The target is a UPF0058 family protein from Halomarina.

Target sequence: MRKRELVHVHALLARIRWYADDRGDLPADALDEYDALGVAPTAVYRSKQAHEEAVITLTESLASAVEDTEPTDERSPSHDDQAASAQGD

Starting nanobody (VHH), numbered sequentially along the chain: EVQLVESGGGVVQPGGSLRLSCVASRIISDLYYMAWYRQTPGNQRDWLATIRHNGAASYADSVKGRFTVSRDNAKNTVYLQMNSLRPEDTALYYCRDLDTDYWGQGTLVTVSS

Modelled complex:
Amino acid sequence: MRKRELVHVHALLARIRWYADDRGDLPADALDEYDALGVAPTAVYRSKQAHEEAVITLTESLASAVEDTEPTDERSPSHDDQAASAQGD
Amino acid sequence: EVQLVESGGGVVQPGGSLRLSCVASRIISDLYYMAWYRQTPGNQRDWLATIRHNGAASYADSVKGRFTVSRDNAKNTVYLQMNSLRPEDTALYYCRDLDTDYWGQGTLVTVSS
Repeated sequence: MRKRELVHVHALLARIRWYADDRGDLPADALDEYDALGVAPTAVYRSKQAHEEAVITLTESLASAVEDTEPTDERSPSHDDQAASAQGD
Repeated sequence: EVQLVESGGGVVQPGGSLRLSCVASRIISDLYYMAWYRQTPGNQRDWLATIRHNGAASYADSVKGRFTVSRDNAKNTVYLQMNSLRPEDTALYYCRDLDTDYWGQGTLVTVSS
């Protein structure tokens, strides 16, 4: 994988982390190992190897958090879009 | 254009306490993940603690129970309360926005025995 593509993958994983965190799926310590690397997704000047390590570490951290979390039951959000007369759509 | 400014460092005796502050000016992001690191001469920066925008925090084992990170989102400020300080805590302390490449200038903490 070229470095440019790897940096894009890193940025994508960082966004997935935000979504998982916002949903409450990440324990407070889930990202400790990733944070310790100190490689920001925007740090394009960091080496390819640094971004590879960050990508691997972040992927493993997110995967571990998902394994420890039971799948969330669906709320019925598709029926309550807006308004009580909600078109349900 | 982003500035993170650390303050509150100084000289303290072993067992003492200090509170560090990190003020973000000209915000470049949501400051969703803010962290503290420290560095001694000749070594890499060591991660100490992260705090999320909602106040959830995690700590490196070396500082658990002694350091507490907190934030005041209205002031764009993150704090590091350091208690029970030891000579090995002597370092230059940095704050960082984890999603960007911006660091503060650092604030020096010296714990002299």

All structures and binding effects described here are computational predictions, and none comes from an experiment.

Trial 1 combines D30R and Y32Q in CDR1, and the variant is predicted to bind worse than the starting design, which remains the parent sequence. Binder D30 only grazes target W18, whereas binder Y32 rests against target W18 and D21. The variant cannot be placed reliably, so its contacts are unknown. Losing an aromatic ring beside the tryptophan is a plausible cost, but the arginine may also contribute.

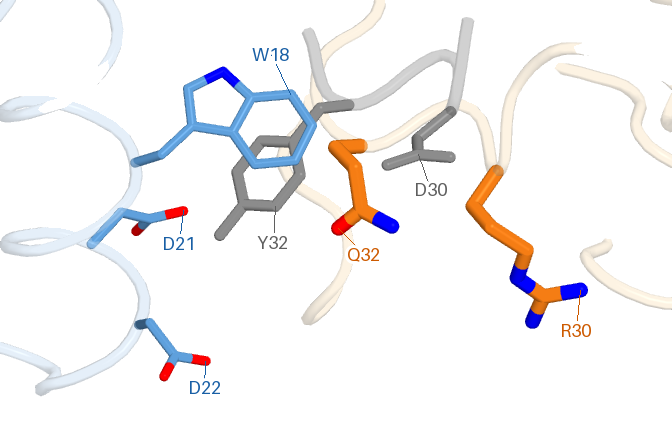
Y32Q and D30R near target W18, D21 and D22, with old side chains in gray, new ones in orange and target residues in blue. Here and below, any dashes link polar atoms that lie close in one sampled model; only those that persist from model to model count as bonds in the text.

Trial 2 makes S58G in CDR2, which is predicted to bind worse and is not kept. Binder S58 lies against target D29 and hydrogen-bonds to target D32. Glycine has no hydroxyl and only brushes target A28 and D32. Binder R52 and A56 gain packing with target L26 and A28, respectively, while binder Y33 loses target L31. In this background, the new packing apparently does not make up for the lost contacts.

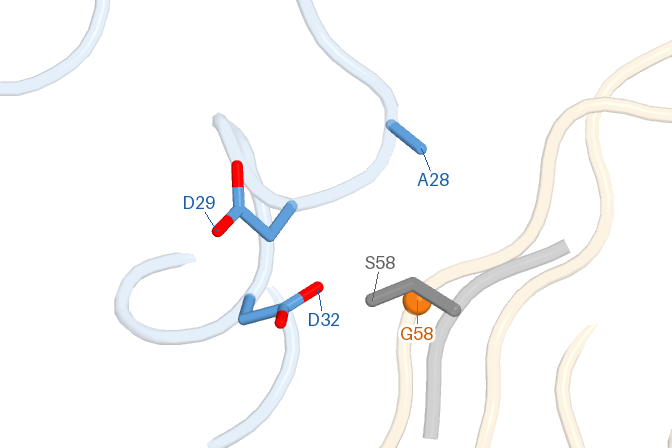
S58G beside target A28, D29 and D32.

In trial 3, Y33E in CDR1 and L98K in CDR3 give a design predicted to bind far worse, and both are discarded. In the parent sequence, Y33 nestles among target R17, W18, D21 and L31 and hydrogen-bonds to that aspartate, while binder L98 contacts target D35. No dependable binding mode emerges for the variant. Glutamate would replace a broad ring with a negative charge near target D21, a likely penalty that cannot be separated here from the effect of the lysine.

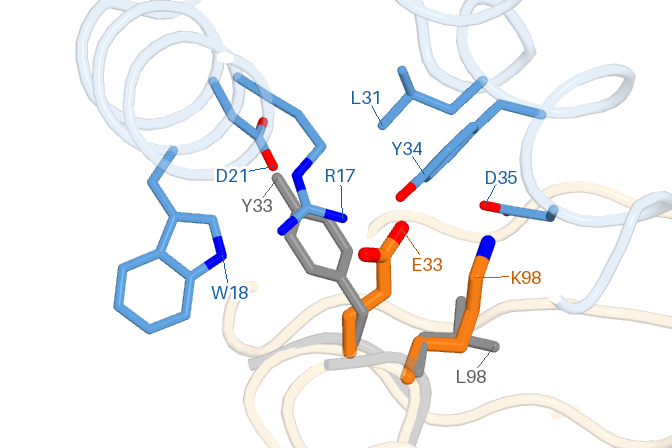
Y33E and L98K laid onto the earlier design's pose, with target R17, W18, D21, L31 and D35.

Trial 4 introduces T100D in CDR3, and the design is predicted to bind better. Threonine and aspartate both make only marginal contact with target A40 and T42, so the contacts do not explain the gain. An effect on the shape of the loop is one possibility. T100D enters the parent sequence.

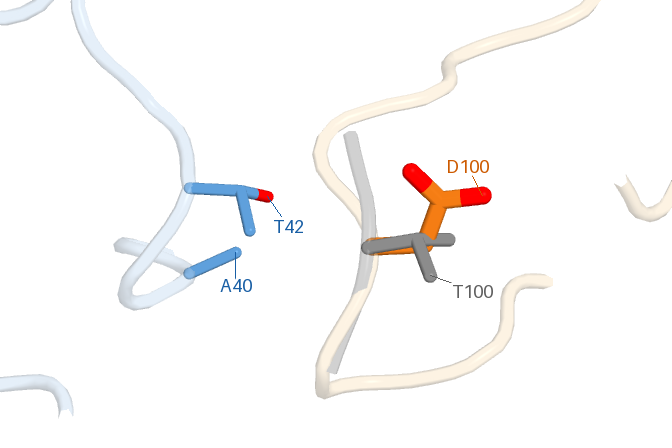
T100D beside target A40 and T42.

Trial 5 pairs Y32E in CDR1 with R52K in CDR2; the result is predicted to bind far worse and is dropped. Binder Y32 now touches target W18, D21 and D22, with a hydrogen bond to the last. Binder R52 forms a salt bridge with target D21 and hydrogen-bonds to the target backbone at L26, P27 and A28. The variant's position is uncertain. Lysine keeps the charge but lacks the broad guanidinium group that probably lets arginine span these partners, and the glutamate may be repelled by the target's aspartates.

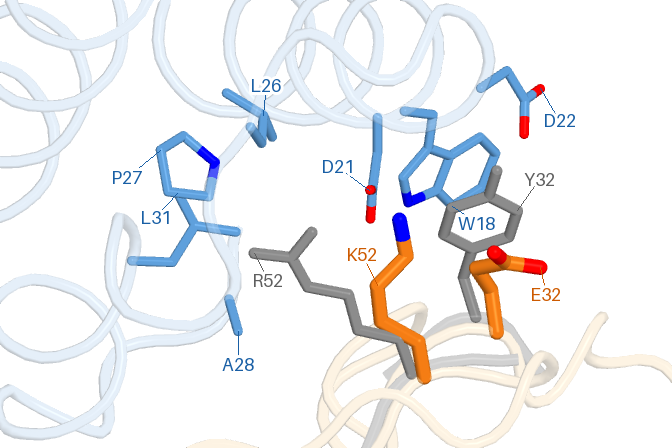
R52K and Y32E laid onto the earlier design's pose, with target W18, D21, D22, L26, P27 and A28.

With D99L and D100N in CDR3, the trial 6 design is predicted to bind far worse, leaving the parent sequence unchanged. Binder D99 makes a salt bridge with target R17, which leucine cannot form, and binder D100 sits at the edge of target A40 and T42. The new complex is too uncertain to interpret. The missing salt bridge is a reasonable suspect, although the pair also removes the aspartate that helped in trial 4.

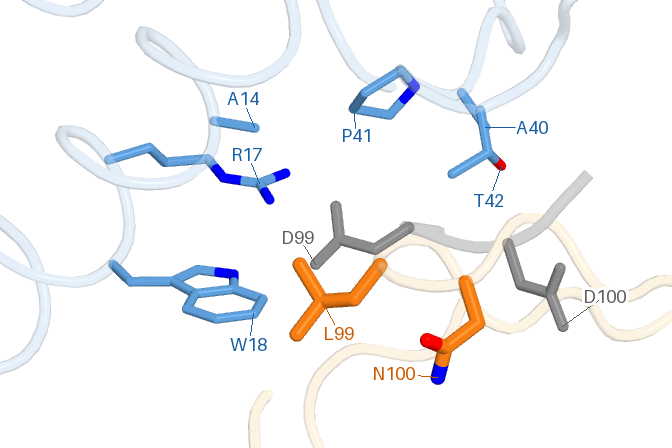
D99L and D100N laid onto the earlier design's pose, with target R17, W18, A40, P41 and T42.

Trial 7 tests Y33D alone, and it is predicted to bind far worse. The variant finds no well-defined placement, and here the loss belongs to a single substitution. Aspartate is probably too small to reproduce the tyrosine's packing against target R17, W18, D21 and L31, and it offers target D21 a like charge in place of a hydrogen-bond donor. Binder Y33 stays.

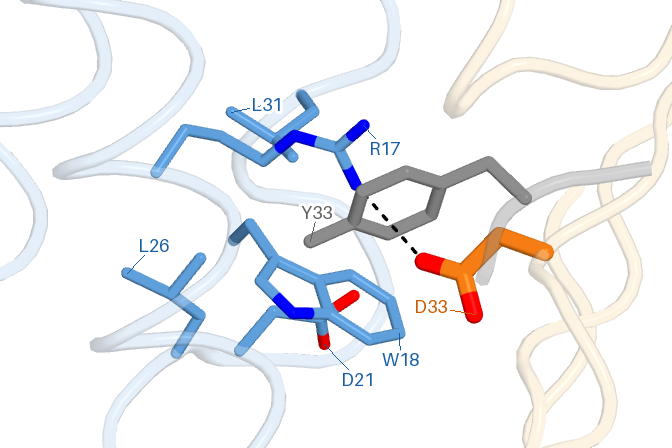
Y33D among target R17, W18, D21, L26 and L31.

Trial 8 makes D99N and D101E in CDR3, a pair that is predicted to bind worse and is not retained. Neutral binder N99 loses the salt bridge to target R17 and only skims target T42. Binder E101 still meets target A43 but lacks the backbone-mediated hydrogen bond that D101 makes with target T42. Binder Y33 also loses target L31, and binder R52 its bond to the backbone of target A28. Even conservative substitutions seem able to disturb this loop's fit.

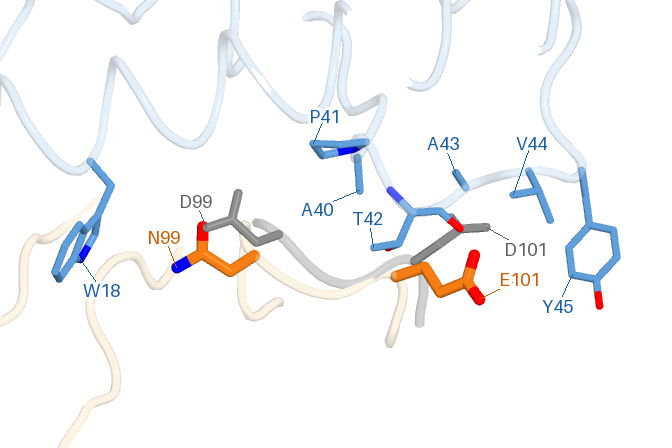
D101E and D99N with target W18 and the target stretch from A40 to Y45.

In trial 9, A56K in CDR2 and L98Q in CDR3 produce a design predicted to bind better. Binder A56 has no lasting target contact, whereas K56 hydrogen-bonds to the backbone of target L26 and lies against target A28. At binder position 98, a nonpolar contact with target D35 becomes a hydrogen bond, which plausibly suits a carboxylate better. Binder D30, T50 and S58 gain packing with target W18, D35 and D32, respectively, while binder Y33 loses target L31 and framework Y37 loses target D35 and G38. Either substitution could account for the gain, and both join the parent sequence.

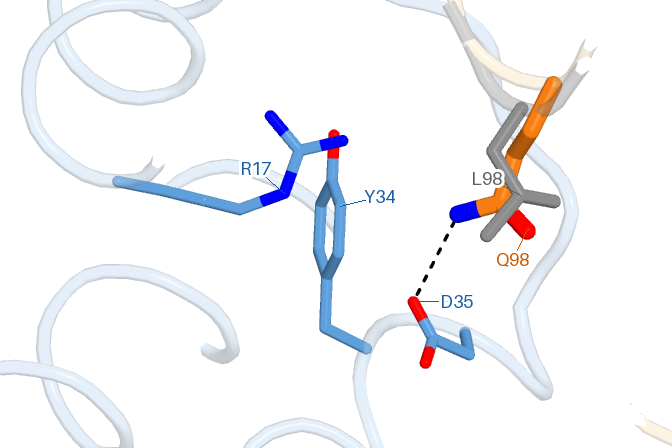
L98Q beside target R17, Y34 and D35.

Trial 10 combines Y32F in CDR1 with D99L in CDR3, and the variant is predicted to bind far worse. In the parent sequence, Y32 leans on target W18. Binder D99 now adds to its salt bridge with target R17 a hydrogen bond to target W18, packing with target P41 and a backbone-mediated bond to target T42. The variant has no reliable modelled orientation. Since phenylalanine preserves the ring, suspicion falls more on the leucine, though it is not isolated. Neither substitution is kept.

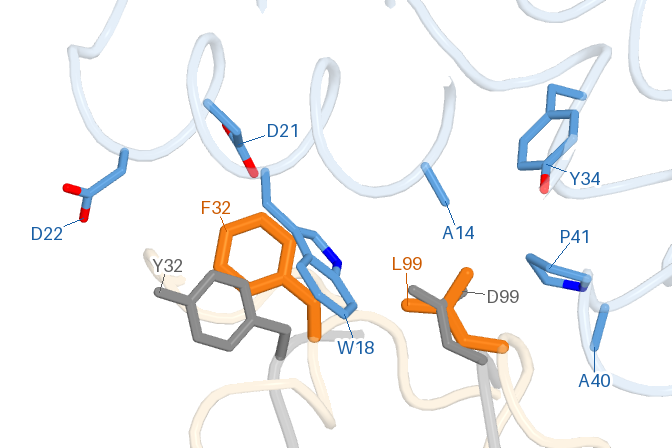
D99L and Y32F with target W18, D21, D22, A40 and P41.

Trial 11 makes the reversion D100T, which is predicted to bind far worse. Threonine gains a backbone-mediated hydrogen bond to target T42, which the aspartate scarcely reaches, but CDR1 changes too. Binder Y33 gives up its packing with target W18 and its hydrogen bond to target D21, gaining target Y34 and D35, and binder D30 also loses target W18. Binder D100 is retained, and may act indirectly by favoring the arrangement of the neighboring loops.

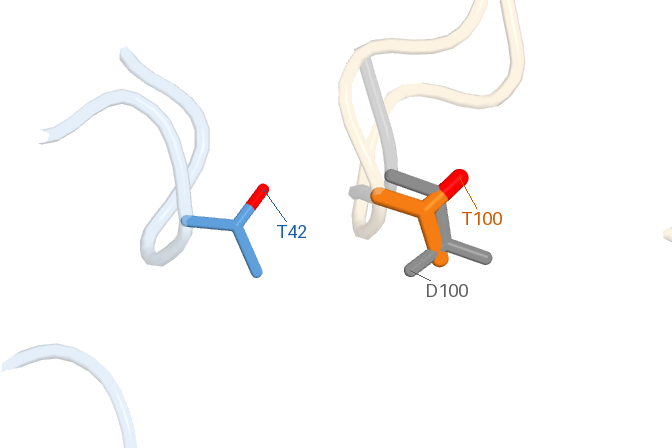
D100T beside target T42.

The trial 12 design, carrying R52Q in CDR2 and D100Y in CDR3, is predicted to bind far worse and is set aside. Its contacts cannot be assigned with confidence. Glutamine is shorter than arginine and neutral, so it cannot keep the salt bridge to target D21 and may fall short of the target backbone from L26 to A28. The tyrosine replaces an aspartate that matters despite its slight contact with target T42, so both substitutions may be costly.

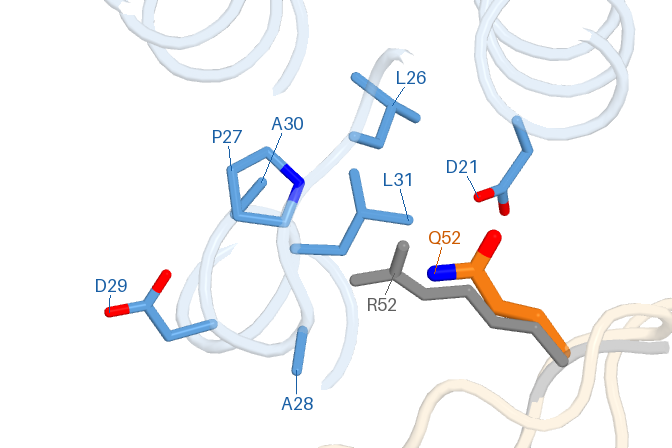
R52Q laid onto the earlier design's pose, with target D21 and the target stretch from L26 to L31.

Trial 13 tests Y33L in CDR1; it is predicted to bind far worse, and the tyrosine remains. Leucine contacts target D35 instead of target R17, W18 and D21, and has no hydroxyl to donate. Binder R52 also loses its bonds to the backbone of target L26, P27 and A28. New hydrogen bonds from binder T50 and Q98 to target D35, and a salt bridge from binder K56 to target D21, do not compensate. Together with Y33D, this suggests that the site needs tyrosine's shape and hydroxyl, and that hydrophobicity alone is insufficient.

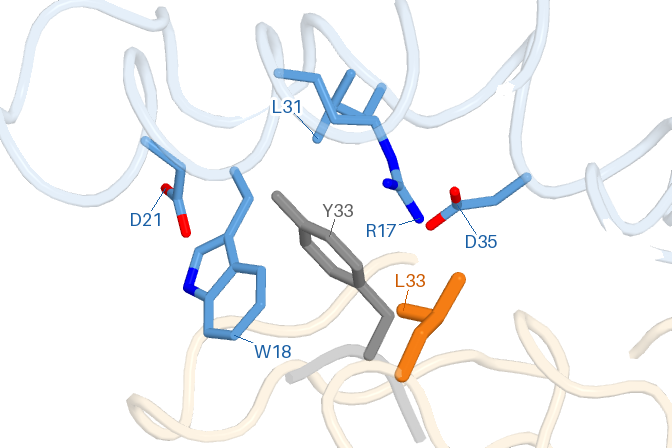
Y33L among target R17, W18, D21, L31 and D35.

In trial 14, D30G in CDR1 accompanies D99L in CDR3, and the design is predicted to bind far worse. Glycine removes a side chain that touches target W18, and leucine removes the carboxylate that engages target R17 and W18. No trustworthy complex results, and the parent sequence stands. D99L has now fared badly with different partners, which implicates it without isolating it.

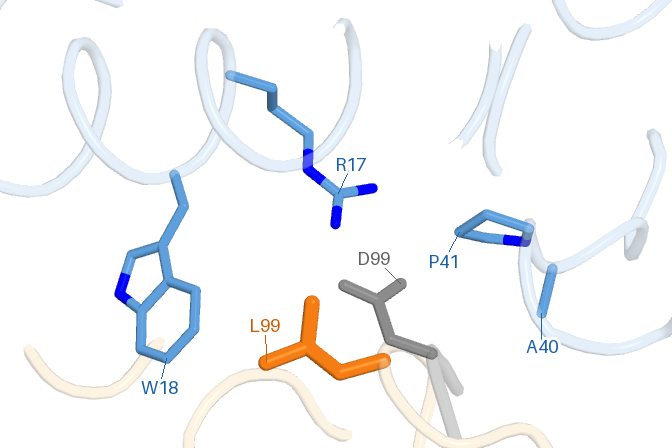
D99L near target R17, W18, A40 and P41.

Trial 15 makes R52S and N54A in CDR2, a variant predicted to bind far worse and not carried forward. Both original residues converge on target D21: binder R52 through its salt bridge, and binder N54 through hydrogen bonds to the side chain and backbone. Where the variant sits is unresolved. Serine lacks arginine's reach and charge, and alanine has no polar side chain, so the pair probably dismantles much of this network.

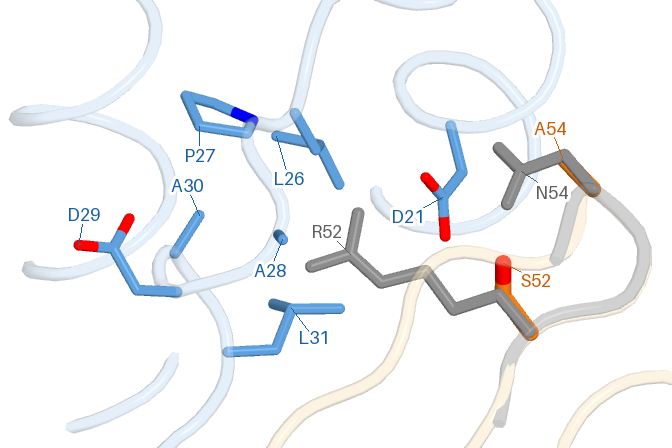
R52S and N54A laid onto the earlier design's pose, with target D21, L26, P27, A28 and L31.

Trial 16 combines S29E in CDR1 with S58G in CDR2, and the design is predicted to bind better. Binder position 29 makes no persistent target contact before or after. Binder S58, which here touches target D32 and hydrogen-bonds to target D35, gives way to a glycine in light contact with target A28 and D32. Binder Y33 regains target L31, framework W47 gains target D32, and binder T50 hydrogen-bonds to target D35. Binder Q98 loses its bond to that aspartate, and binder D30 loses target W18. Because S58G alone was unfavorable in trial 2, the gain may reflect the changed background, S29E or the combination. Both substitutions enter the parent sequence.

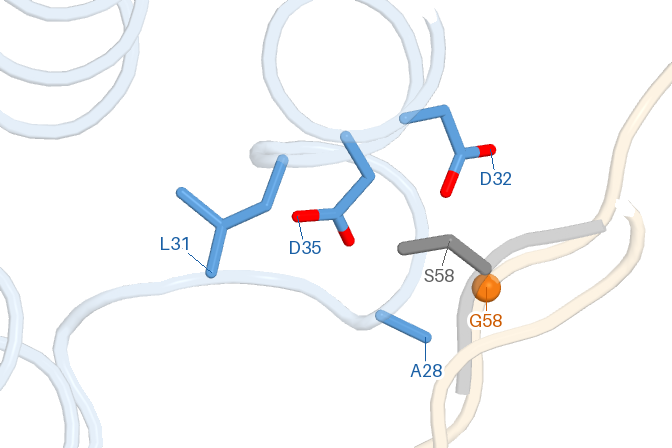
S58G beside target A28, L31, D32 and D35.

With G58H in CDR2 and R96M in CDR3, the trial 17 design is predicted to bind far worse and is rejected. Binder R96 hydrogen-bonds to the backbone of target G38, whereas methionine makes no stable contact. The nanobody adopts a different pose, with its H58 against target Y45 instead of near target A28 and D32. Added bulk at position 58, the lost hydrogen bond, or both may cause the shift.

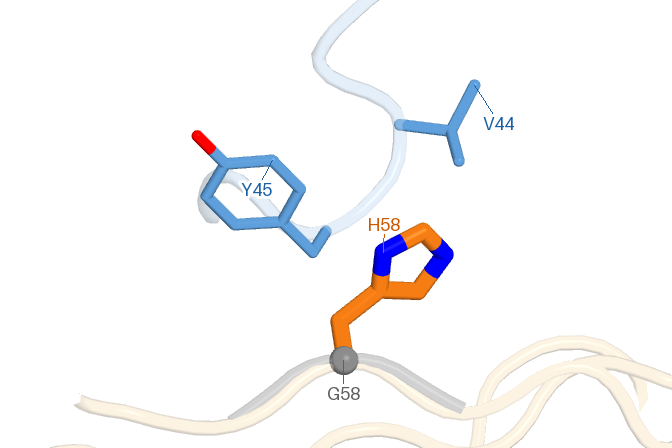
G58H near target V44 and Y45, with the old binder laid onto the new pose.

Trial 18 makes A57S in CDR2, which is predicted to bind worse, so alanine stays. Both residues only brush target A28, and serine also approaches target D29 without gaining a hydrogen bond. Elsewhere, binder Y33 switches its hydrogen bond from target D21 to target D35. The same switch appears in trial 11 and may underlie the loss, although the local contacts do not show how serine would cause it.

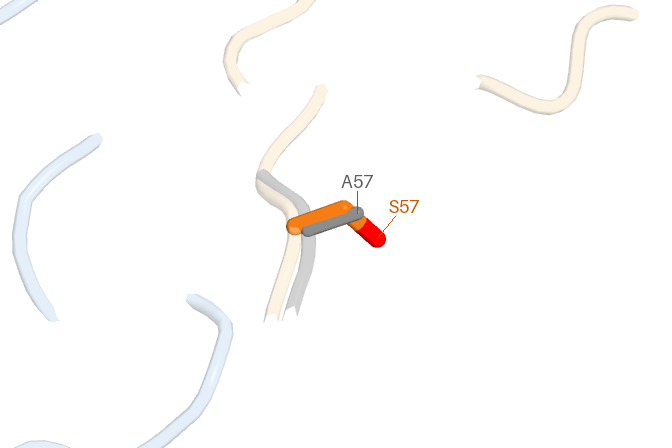
A57S, with no target residue close enough to be drawn.

The best design overall is that of trial 16, carrying S29E, A56K, S58G, L98Q and T100D. It is predicted to bind far better than the starting nanobody, and its interface is modelled with confidence.

Final sequence: EVQLVESGGGVVQPGGSLRLSCVASRIIEDLYYMAWYRQTPGNQRDWLATIRHNGKAGYADSVKGRFTVSRDNAKNTVYLQMNSLRPEDTALYYCRDQDDDYWGQGTLVTVSS

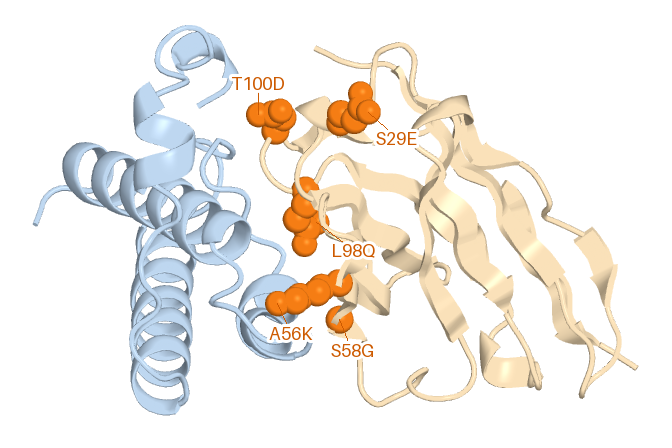
The final complex, with the target in pale blue, the binder in pale orange and side chains that differ from the start as orange spheres.

The predictions favor a binder that surrounds target D21 with hydrogen-bond donors and positive charge. Binder Y33 supplies a hydroxyl and a ring that fits against target R17 and L31, binder N54 supplies an amide, and binder R52 both forms the salt bridge and holds the target backbone from L26 to A28. Binder K56 reaches the same target loop, while binder Y32 covers target W18 and binder H53 bonds to target D22. In CDR3, they favor aspartate at 99 to pair with target R17, aspartate at 100 despite its slight contact, and R96 to reach the backbone of target G38. Binder D101 bonds to target Y45, and binder W47, T50 and Y59 complete the interface along target D32, D35 and A36.

The clearest things to avoid, each shown by a single substitution, are aspartate or leucine at binder position 33, threonine at 100 and, less severely, serine at 57. Replacing binder Y32, R52 or D99 is also consistently disfavored, even conservatively, though that evidence comes from paired substitutions. Glycine at binder position 58 depends on its context. New contacts with target D35 are not predicted to repay a lost hydrogen bond between binder Y33 and target D21.